Substitutions in a nanobody designed against ArdA

The target is the antirestriction protein ArdA from Corynebacterium cystitidis.

Target sequence: MTWELMAFDPAAVPCSTYEDVAEWKNRAMHDPSYRGEESERANNFYLDLSEKFPAFNPDEADEEELDAMIEASDEVLLYDDLFVDYVADADYVYGWFGYGLAEKVEAFAREKAKELGLAYFDVNECTITMPDGSVLKK

Starting nanobody: QVQLQESGGGLVQPGGSLRLSCAASGDVLGIHQYGWYRQSPGKQRELVATINFHGSTVHVYSVKGRFTISRENAKNAWYLQMNSLKPEDTGVYYCHARRFFAAGSWGQGTQVTVSS

Folding the sequences together gives this model.
């Protein structure tokens, strides 16, 4: 299991209620015909987040790569705690993270989303924090 | 399994151009994200550019305006057009593909060297 987040541009997404966003998320993630409006803010979020937390699959790494990642973290992490992956689209970024990274990723991602004027969807808690600080809940 | 094969690397002078190609075979249905990464000696593998199954692209800051990722859906292939190459672009370039909720697949890498 991974810890998951989504940041999206609220100007381009129907986001009056939690259910509006949840229905949009299902289309955005699974519908091959989905076409979002390009968001420089969403693109910048992806670039900044993925620079700090590069995509990494420990199942595909050799022992030397794993040792380097563990040393770079300055922590003792479990093997699966290092997993990182993304989907970046025109108006959103979706991320999957190992649970050992979740606290650091969440802190960085929430601040970055606020800085860039994006909405932050906490997929685990089923909450959406809008750029003005208001929260949509299930 | 998805198998990926890069081609198009080589030695080029600063300011030159190269076009990298990645061909995917095997279980290619359901790929949602296609990418190019690079690794310089002594550094971690880093993102260069992505294109998703909708055709939306993202390029890292250091290559924006110089590199362009593109995809040919019918051929299960994607490309990296690299213009205005700099010595800093030297490295091994890997293509990458991911299906939802699965480990990604990597190519074996193709060397790009930018030197006088």
């Amino acid at each position: 299991m991974t810890w998951e987040l989504m940041a999206f541009d609220p100007a381009a997404v129907p986001c009056s209620t939690y259910e509006d966003v949840a229905e949009w998320k299902n289309r955005a993630m699974h519908d091959p015909s989905y076409r979002g409006e390009e968001s420089e803010r969403a693109n910048n979020f992806y670039l900044d987040l993925s620079e700090k937390f590069p995509a990494f699959n420990p199942d595909e790494a050799d022992e030397e790569e794993l040792d380097a990642m563990i040393e770079a973290s300055d922590e003792v992490l479990l093997y699966d705690d290092l997993f990182v992956d993304y989907v970046a689209d025109a108006d959103y970024v979706y991320g999957w993270f190992g649970y050992g990274l979740a606290e650091k990723v969440e802190a960085f991602a929430r601040e970055k989303a606020k800085e860039l004027g994006l909405a932050y969807f906490d997929v685990n808690e089923c909450t959406i924090t809008m750029p003005d600080g208001s929260v949509l809940k299930k | 399994q998805v198998q990926l094969q890069e081609s198009g690397g080589g030695l080029v002078q600063p300011g030159g151009s190269l076009r990298l190609s990645c061909a995917a075979s095997g279980d290619v249905l359901g790929i949602h994200q296609y990418g190019w990464y690079r690794q310089s000696p002594g550094k971690q593998r880093e993102l260069v550019a992505t294109i998703n199954f909708h055709g939306s692209t993202v390029h890292v800051y250091s290559v924006k305006g110089r590199f362009t990722i593109s995809r040919e859906n019918a051929k299960n292939a994607w490309y990296l057009q690299m213009n205005s190459l700099k010595p800093e672009d030297t490295g091994v370039y890997y293509c990458h593909a991911r299906r939802f909720f699965a480990a990604g697949s990597w190519g074996q890498g193709t060397q790009v060297t930018v030197s006088s």

The site on ArdA includes strand residues Asp85 to Asp89, helical residues Met29, Tyr46 and Leu47, and a loop carrying Pro32 and Tyr34. Numbering is sequential along each chain. All structures here are modelled, so every binding effect is a prediction, not a measurement. Each variant is compared with the template, the best design so far, and substitutions always refer to the binder.

1. Q: Binder Phe53 rests on target Pro32, while binder His54 hydrogen-bonds to target Asp89 and the Asp31 and Tyr34 backbone. Can p.Phe53Tyr + p.His54Thr out-bind the template in the model?

A: No, it falls far short. No reliable pose emerges. Threonine may be too short to span histidine's partners, though either substitution could be responsible.

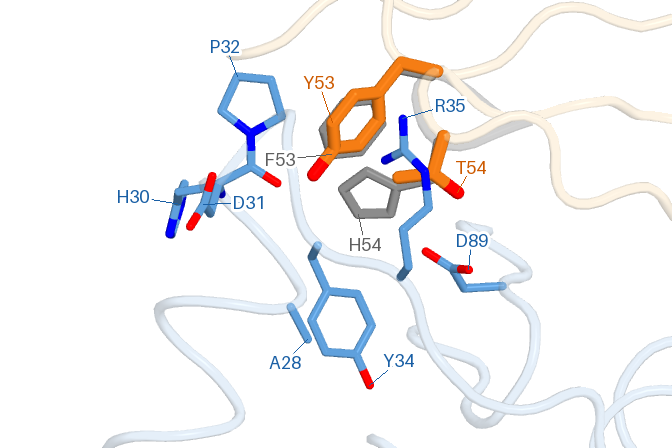
Substitutions p.Phe53Tyr + p.His54Thr are overlaid on the template's pose, with old side chains gray, new ones orange, and target residues, including Pro32, Tyr34 and Asp89, blue. Throughout, dashed lines are the polar contacts of just the one model drawn; the text counts only contacts that most of the models share.

2. Q: Binder Gln33 hydrogen-bonds to the target backbone at Tyr86 and Ala88, and binder Ser105 grazes target Glu60. Does p.Gln33Ile + p.Ser105Val tighten or loosen the modelled complex?

A: It loosens it. Isoleucine only brushes target Tyr86 and Val87, and valine finds no lasting partner. A nonpolar side chain cannot replace glutamine's hydrogen bonds, which may contribute.

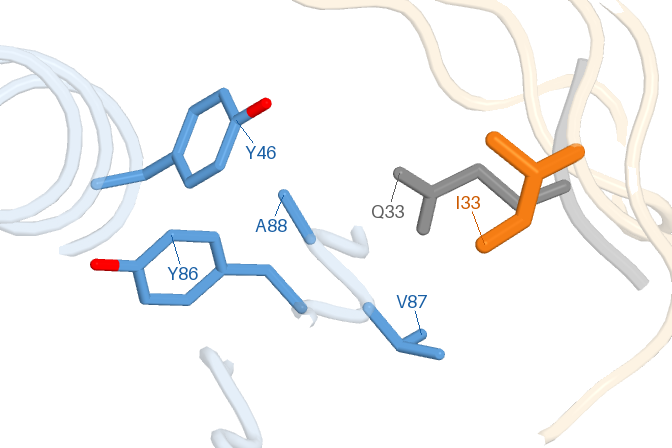
Substitution p.Gln33Ile appears with target Tyr86, Val87 and Ala88.

3. Q: Binder Ala103 scarcely reaches target Asn57 and Glu60. Is p.Ala103Val predicted to bind more strongly?

A: Yes, it appears to, and it becomes the template. Valine settles against target Phe83, probably burying more nonpolar surface. Binder Gln33 also gains a hydrogen bond to target Tyr46.

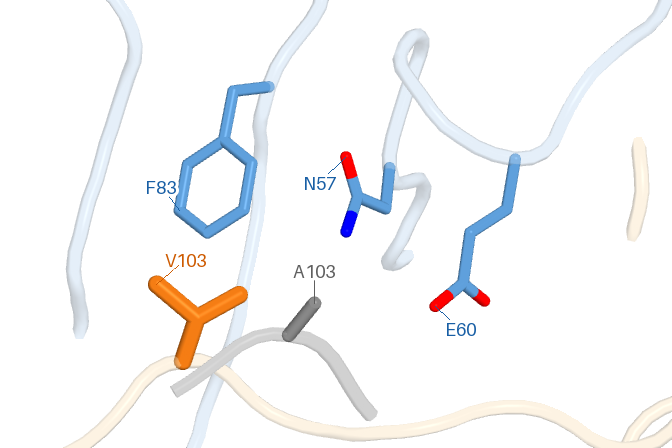
Substitution p.Ala103Val appears with target Asn57, Glu60 and Phe83.

4. Q: Binder Val58, in CDR2, lies against target Asn43, Tyr46 and Leu47. Does p.Val58Ile retain less predicted affinity than the template?

A: Yes, it retains less. Isoleucine meets the same helix residues, but binder Gln33 loses hydrogen bonds to target Tyr46 and Tyr86. The extra bulk may nudge the binder out of position.

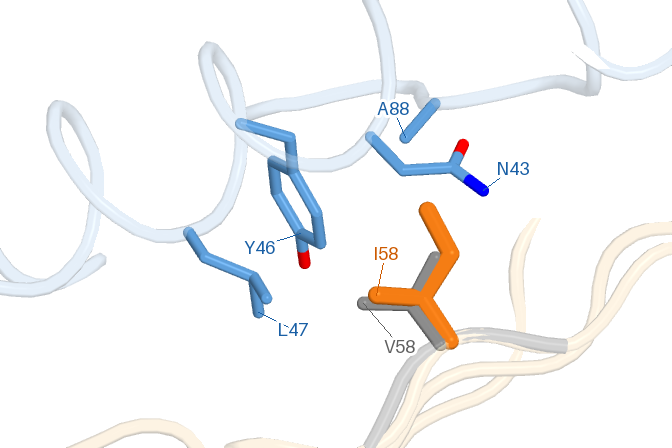
Substitution p.Val58Ile appears with target Asn43, Tyr46 and Leu47.

5. Q: Binder Asn52 hydrogen-bonds to target Asp89 and the Ala88 backbone, and binder Phe53 touches target Pro32. Does p.Asn52Tyr + p.Phe53Leu hurt or help predicted binding?

A: It hurts greatly. The model finds no dependable placement. Tyrosine may crowd the target strand, but its effect is not separated from leucine's.

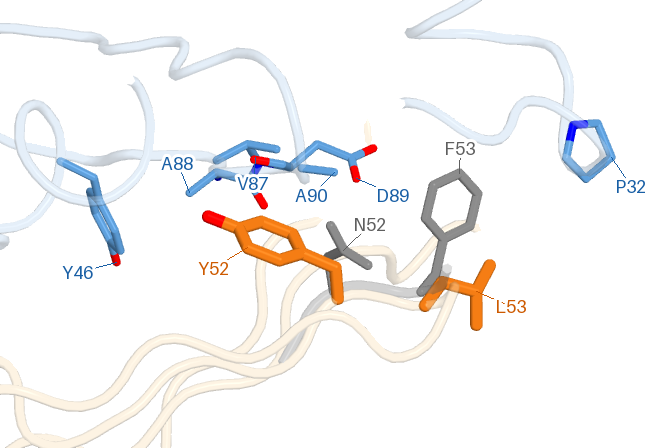
Substitutions p.Asn52Tyr + p.Phe53Leu are overlaid on the template's pose near target Pro32 and Asp89.

6. Q: Binder His59 grazes target Leu47, while binder Arg98, in CDR3, salt-bridges target Asp85 and lies against Val87 and Trp96. Can p.His59Leu + p.Arg98Trp out-bind the template in the model?

A: No, it falls far short. Leucine remains peripheral. Tryptophan hydrogen-bonds to target Asp85 but offers no opposite charge and misses arginine's other partners, a plausible source of the loss.

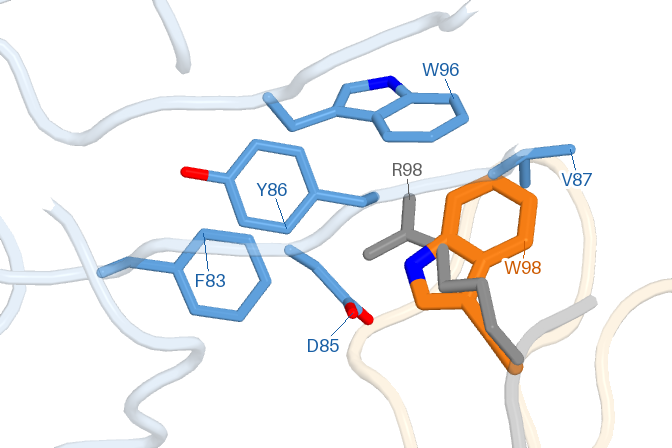
Substitution p.Arg98Trp appears with target Asp85, Val87 and Trp96.

7. Q: Binder Gln33 hydrogen-bonds to target Tyr46, Tyr86 and Ala88, while binder His59 skims target Leu47. Does p.Gln33Trp + p.His59Leu tighten or loosen the modelled complex?

A: It loosens it greatly. No convincing pose remains. Tryptophan may be too bulky beside the strand, although the leucine, shared with variant 6, could also matter.

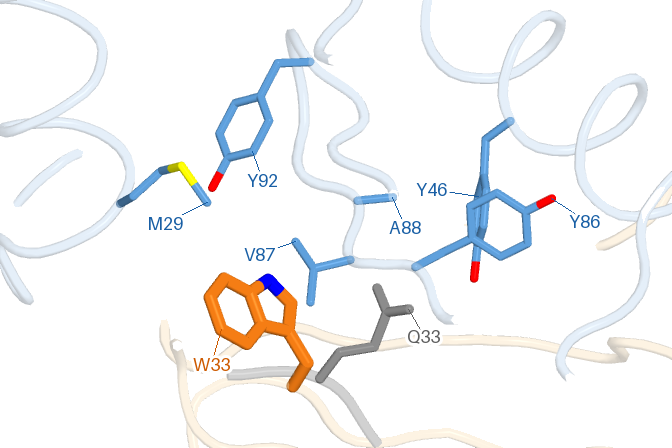
Substitution p.Gln33Trp appears with target Tyr46, Tyr86 and Ala88.

8. Q: Binder Thr50 touches target Tyr46, and binder Phe100 nestles among target Met29, Val87, Tyr94 and Trp96. Is p.Thr50Trp + p.Phe100Ile predicted to bind more strongly?

A: No, it appears to bind far more weakly. Tryptophan hydrogen-bonds to target Tyr46, but isoleucine keeps only target Val87, and the binder shifts. Crowding, lost aromatic packing or both may be responsible.

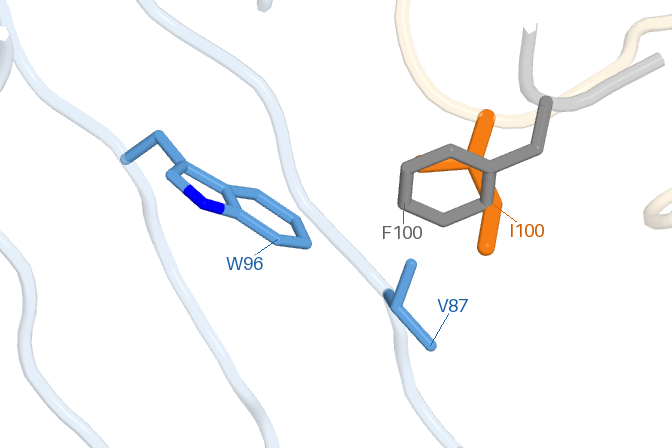
Substitution p.Phe100Ile appears with target Val87 and Trp96, the template overlaid on the new pose.

9. Q: Binder Phe53 rests on target Pro32, and binder Arg98 spans target Asp85, Val87 and Trp96. Does p.Phe53Tyr + p.Arg98Lys retain less predicted affinity than the template?

A: Yes, it retains less. Tyrosine adds a hydrogen bond to the target's Met29 backbone. Lysine preserves the salt bridge but loses target Val87 and Trp96, suggesting that arginine's flat guanidinium group offers more than charge.

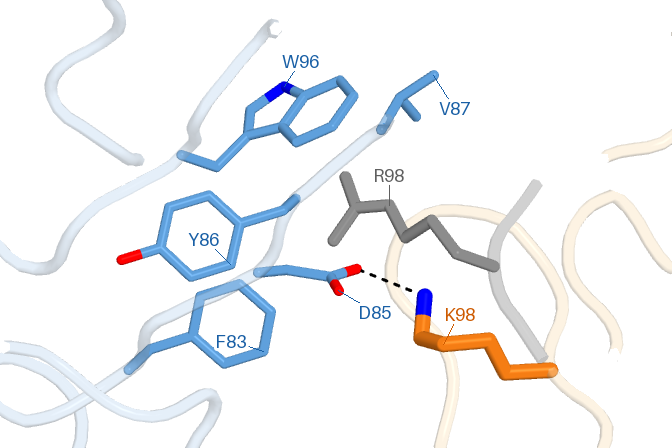
Substitution p.Arg98Lys appears with target Asp85, Val87 and Trp96.

10. Q: Binder Gln33 reaches from CDR1 to target Tyr46, Tyr86, Val87 and Ala88. Does p.Gln33Asn hurt or help predicted binding?

A: It hurts greatly. Asparagine merely brushes target Tyr86. It carries the same amide on a chain one carbon shorter, so reach probably matters here.

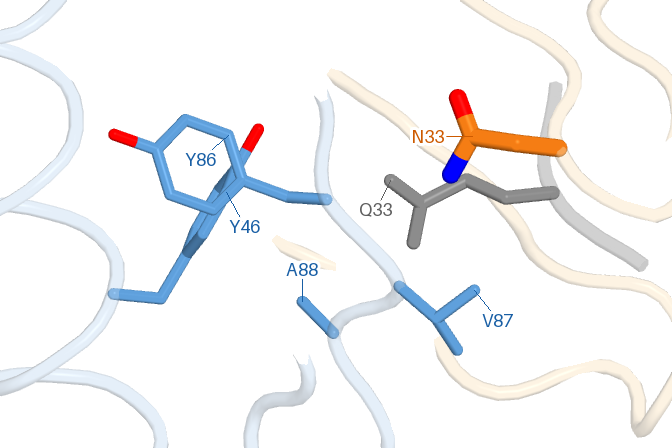
Substitution p.Gln33Asn appears with target Tyr46, Tyr86 and Val87.

11. Q: Binder His96, in CDR3, hydrogen-bonds to target Asp85. Can p.His96Tyr out-bind the template in the model?

A: No, it ties, and histidine stays. Tyrosine also hydrogen-bonds to that aspartate and rests against it, suggesting that either polar ring can serve.

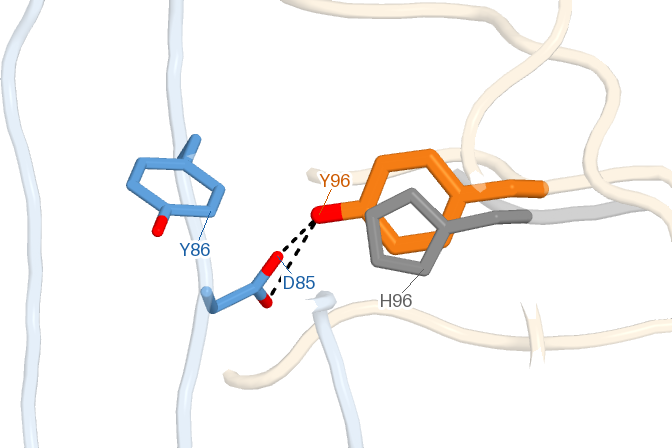
Substitution p.His96Tyr appears with target Asp85 and Tyr86.

12. Q: Binder His54 links target Tyr34 and Asp89, and binder Val103 leans on target Phe83. Does p.His54Lys + p.Val103Pro tighten or loosen the modelled complex?

A: It loosens it greatly. Lysine salt-bridges target Asp89 and proline still meets target Phe83, so the local contacts do not explain the drop. Elsewhere, binder Gln33 loses hydrogen bonds.

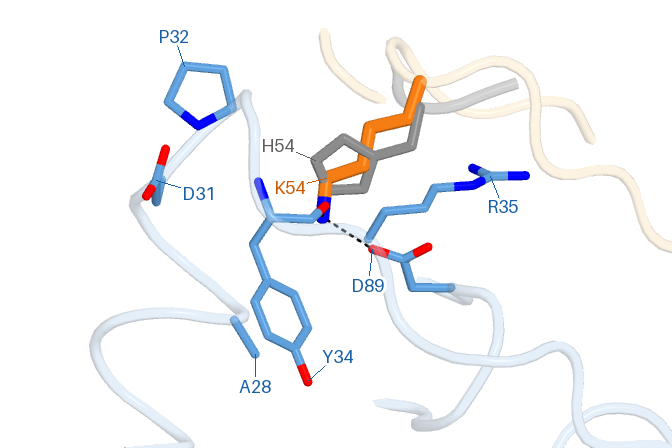
Substitution p.His54Lys appears with target Pro32, Tyr34 and Asp89.

13. Q: Binder Phe53 touches target Pro32, and binder Phe101 touches target His30. Is p.Phe53Trp + p.Phe101Asp predicted to bind more strongly?

A: Yes, it appears to, and both substitutions enter the template. Tryptophan stays on target Pro32, while aspartate has no stable partner. The broader ring may cover the proline better, but neither substitution is tested alone.

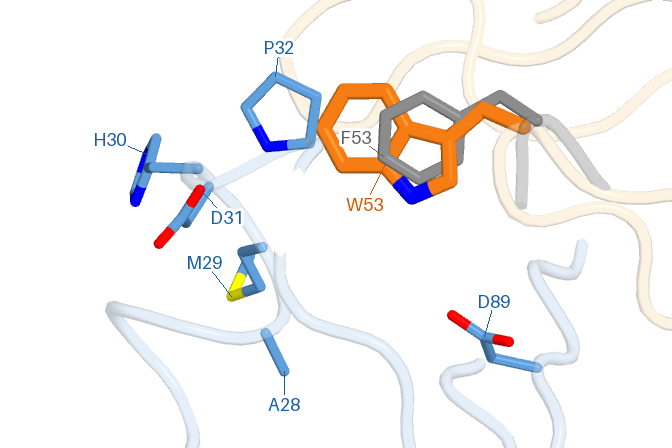
Substitution p.Phe53Trp appears with target Met29, His30 and Pro32.

14. Q: Binder Phe100 sits among target Met29, Val87, Tyr92, Tyr94 and Trp96. Does p.Phe100Pro retain less predicted affinity than the template?

A: No, it retains about the same, and phenylalanine stays. Proline contacts target Met29 and His30, and binder Asp101 gains a hydrogen bond to that histidine, perhaps offsetting the lost packing.

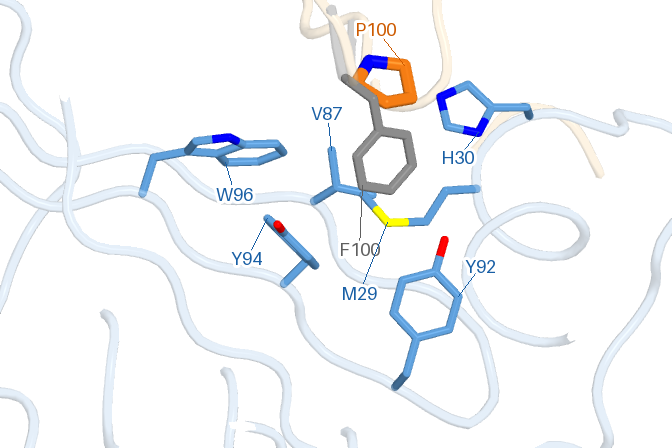
Substitution p.Phe100Pro appears with target Met29, His30 and Val87.

15. Q: Binder Val103, in CDR3, rests on target Phe83. Does p.Val103Pro alone hurt or help predicted binding?

A: It hurts greatly. The binder can no longer be placed reliably. Proline restricts the backbone, which may disfavor the bound loop shape in this particular template.

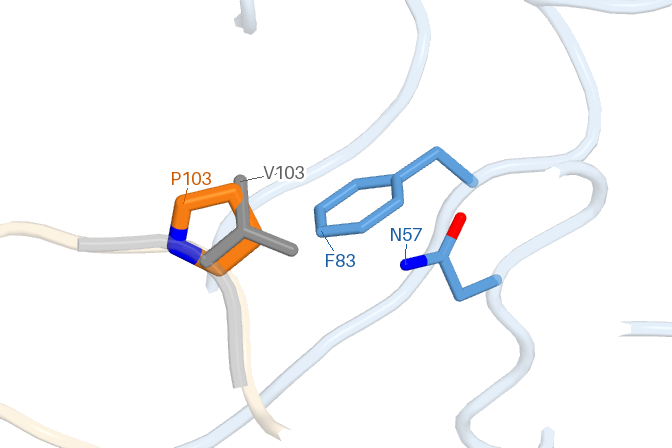
Substitution p.Val103Pro is overlaid on the template's pose near target Asn57 and Phe83.

16. Q: Binder Asn52 hydrogen-bonds to target Asp89, and binder Val103 contacts target Phe83. Can p.Asn52Ser + p.Val103Pro out-bind the template in the model?

A: Yes, it can, and both are carried forward. Each keeps its predecessor's partner, while binder His54 gains contacts with target Asp31 and Asp89. Only serine distinguishes this from variant 15, so it accounts for the recovery when proline is present. Its smaller size may let CDR2 settle closer.

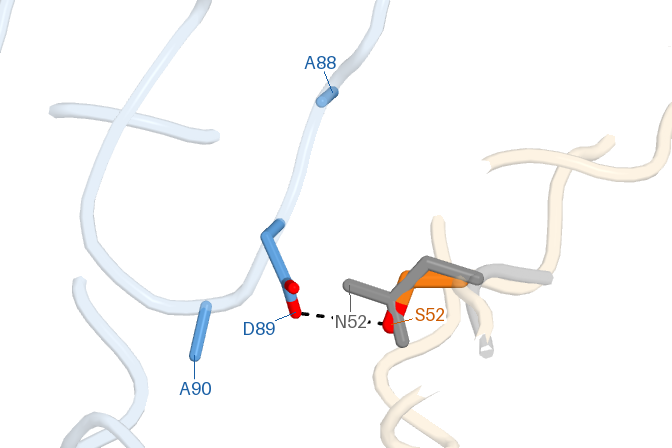
Substitution p.Asn52Ser appears with target Ala88, Asp89 and Ala90.

17. Q: Binder Ser52 and His54 both hydrogen-bond to target Asp89, and the histidine also grips the target's Asp31 to Tyr34 loop. Does p.Ser52Arg + p.His54Arg tighten or loosen the modelled complex?

A: It loosens it greatly. Binder Arg52 reaches the backbone of target Asp89. Binder Arg54 salt-bridges that aspartate but approaches target Arg35, so repulsion and bulk may outweigh the attraction.

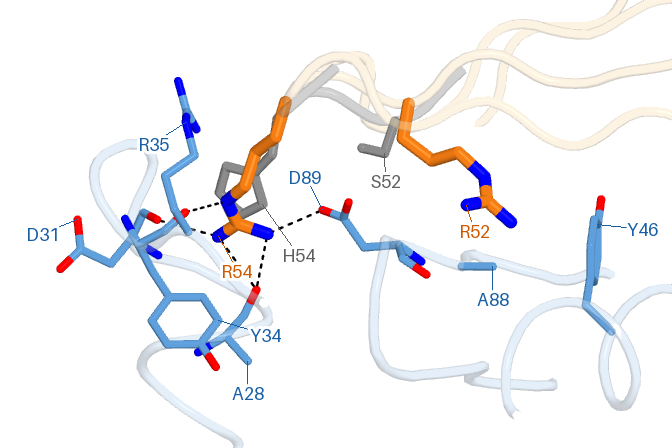
Substitutions p.Ser52Arg + p.His54Arg appear with target Tyr34, Arg35 and Asp89.

18. Q: Binder Trp53 covers target Met29 through Pro32, while binder Ser105 has no lasting partner. Is p.Trp53Lys + p.Ser105Arg predicted to bind more strongly?

A: No, it appears comparable, and the template stands. Lysine only grazes target Met29, but arginine salt-bridges target Glu60. The gain and loss may cancel.

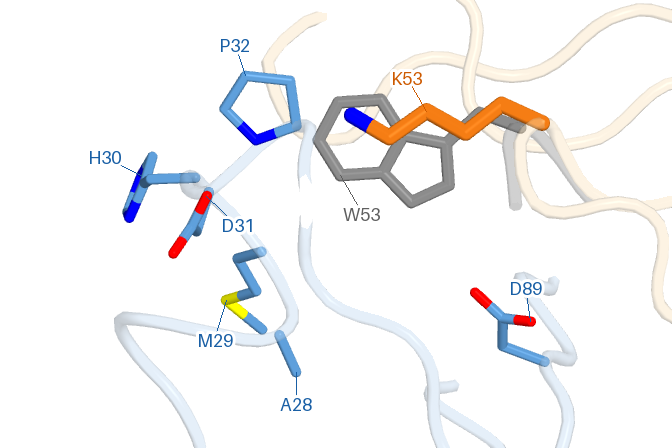
Substitution p.Trp53Lys appears with target Met29, His30 and Pro32.

The best design overall is variant 16, carrying p.Asn52Ser + p.Phe53Trp + p.Phe101Asp + p.Ala103Pro relative to the start. It is predicted to bind far better than the starting nanobody, with a confidently modelled interface.

Final sequence: QVQLQESGGGLVQPGGSLRLSCAASGDVLGIHQYGWYRQSPGKQRELVATISWHGSTVHVYSVKGRFTISRENAKNAWYLQMNSLKPEDTGVYYCHARRFDAPGSWGQGTQVTVSS

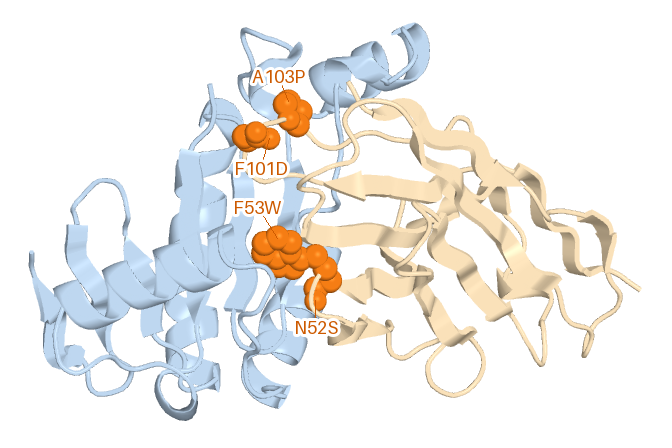
The final complex shows the target in pale blue and the binder in pale orange, with side chains that differ from the start as orange spheres.

The predictions favor a binder that engages both aspartates of the target strand. At target Asp85, they favor binder Arg98, which combines charge with packing, beside histidine or tyrosine at 96. At target Asp89, they favor a small polar residue at binder position 52 and histidine at 54, with a broad aromatic ring at 53 covering the neighboring target loop.

Binder Gln33 appears to have the reach the strand requires, although in the final model it keeps only its packing against target Val87. Valine suits binder position 58, against the target helix. Binder Phe100 fills a largely aromatic patch, though proline ties with it when binder Asp101 is present. A compact nonpolar residue at binder position 103 meets target Phe83, with proline favored only alongside binder Ser52.

The predictions disfavor shortening binder Gln33 or enlarging binder Val58. With less certainty, because these substitutions come in pairs, they also disfavor replacing binder Arg98 or His54, adding bulk at 50 or 52, and bringing positive charge close to target Arg35.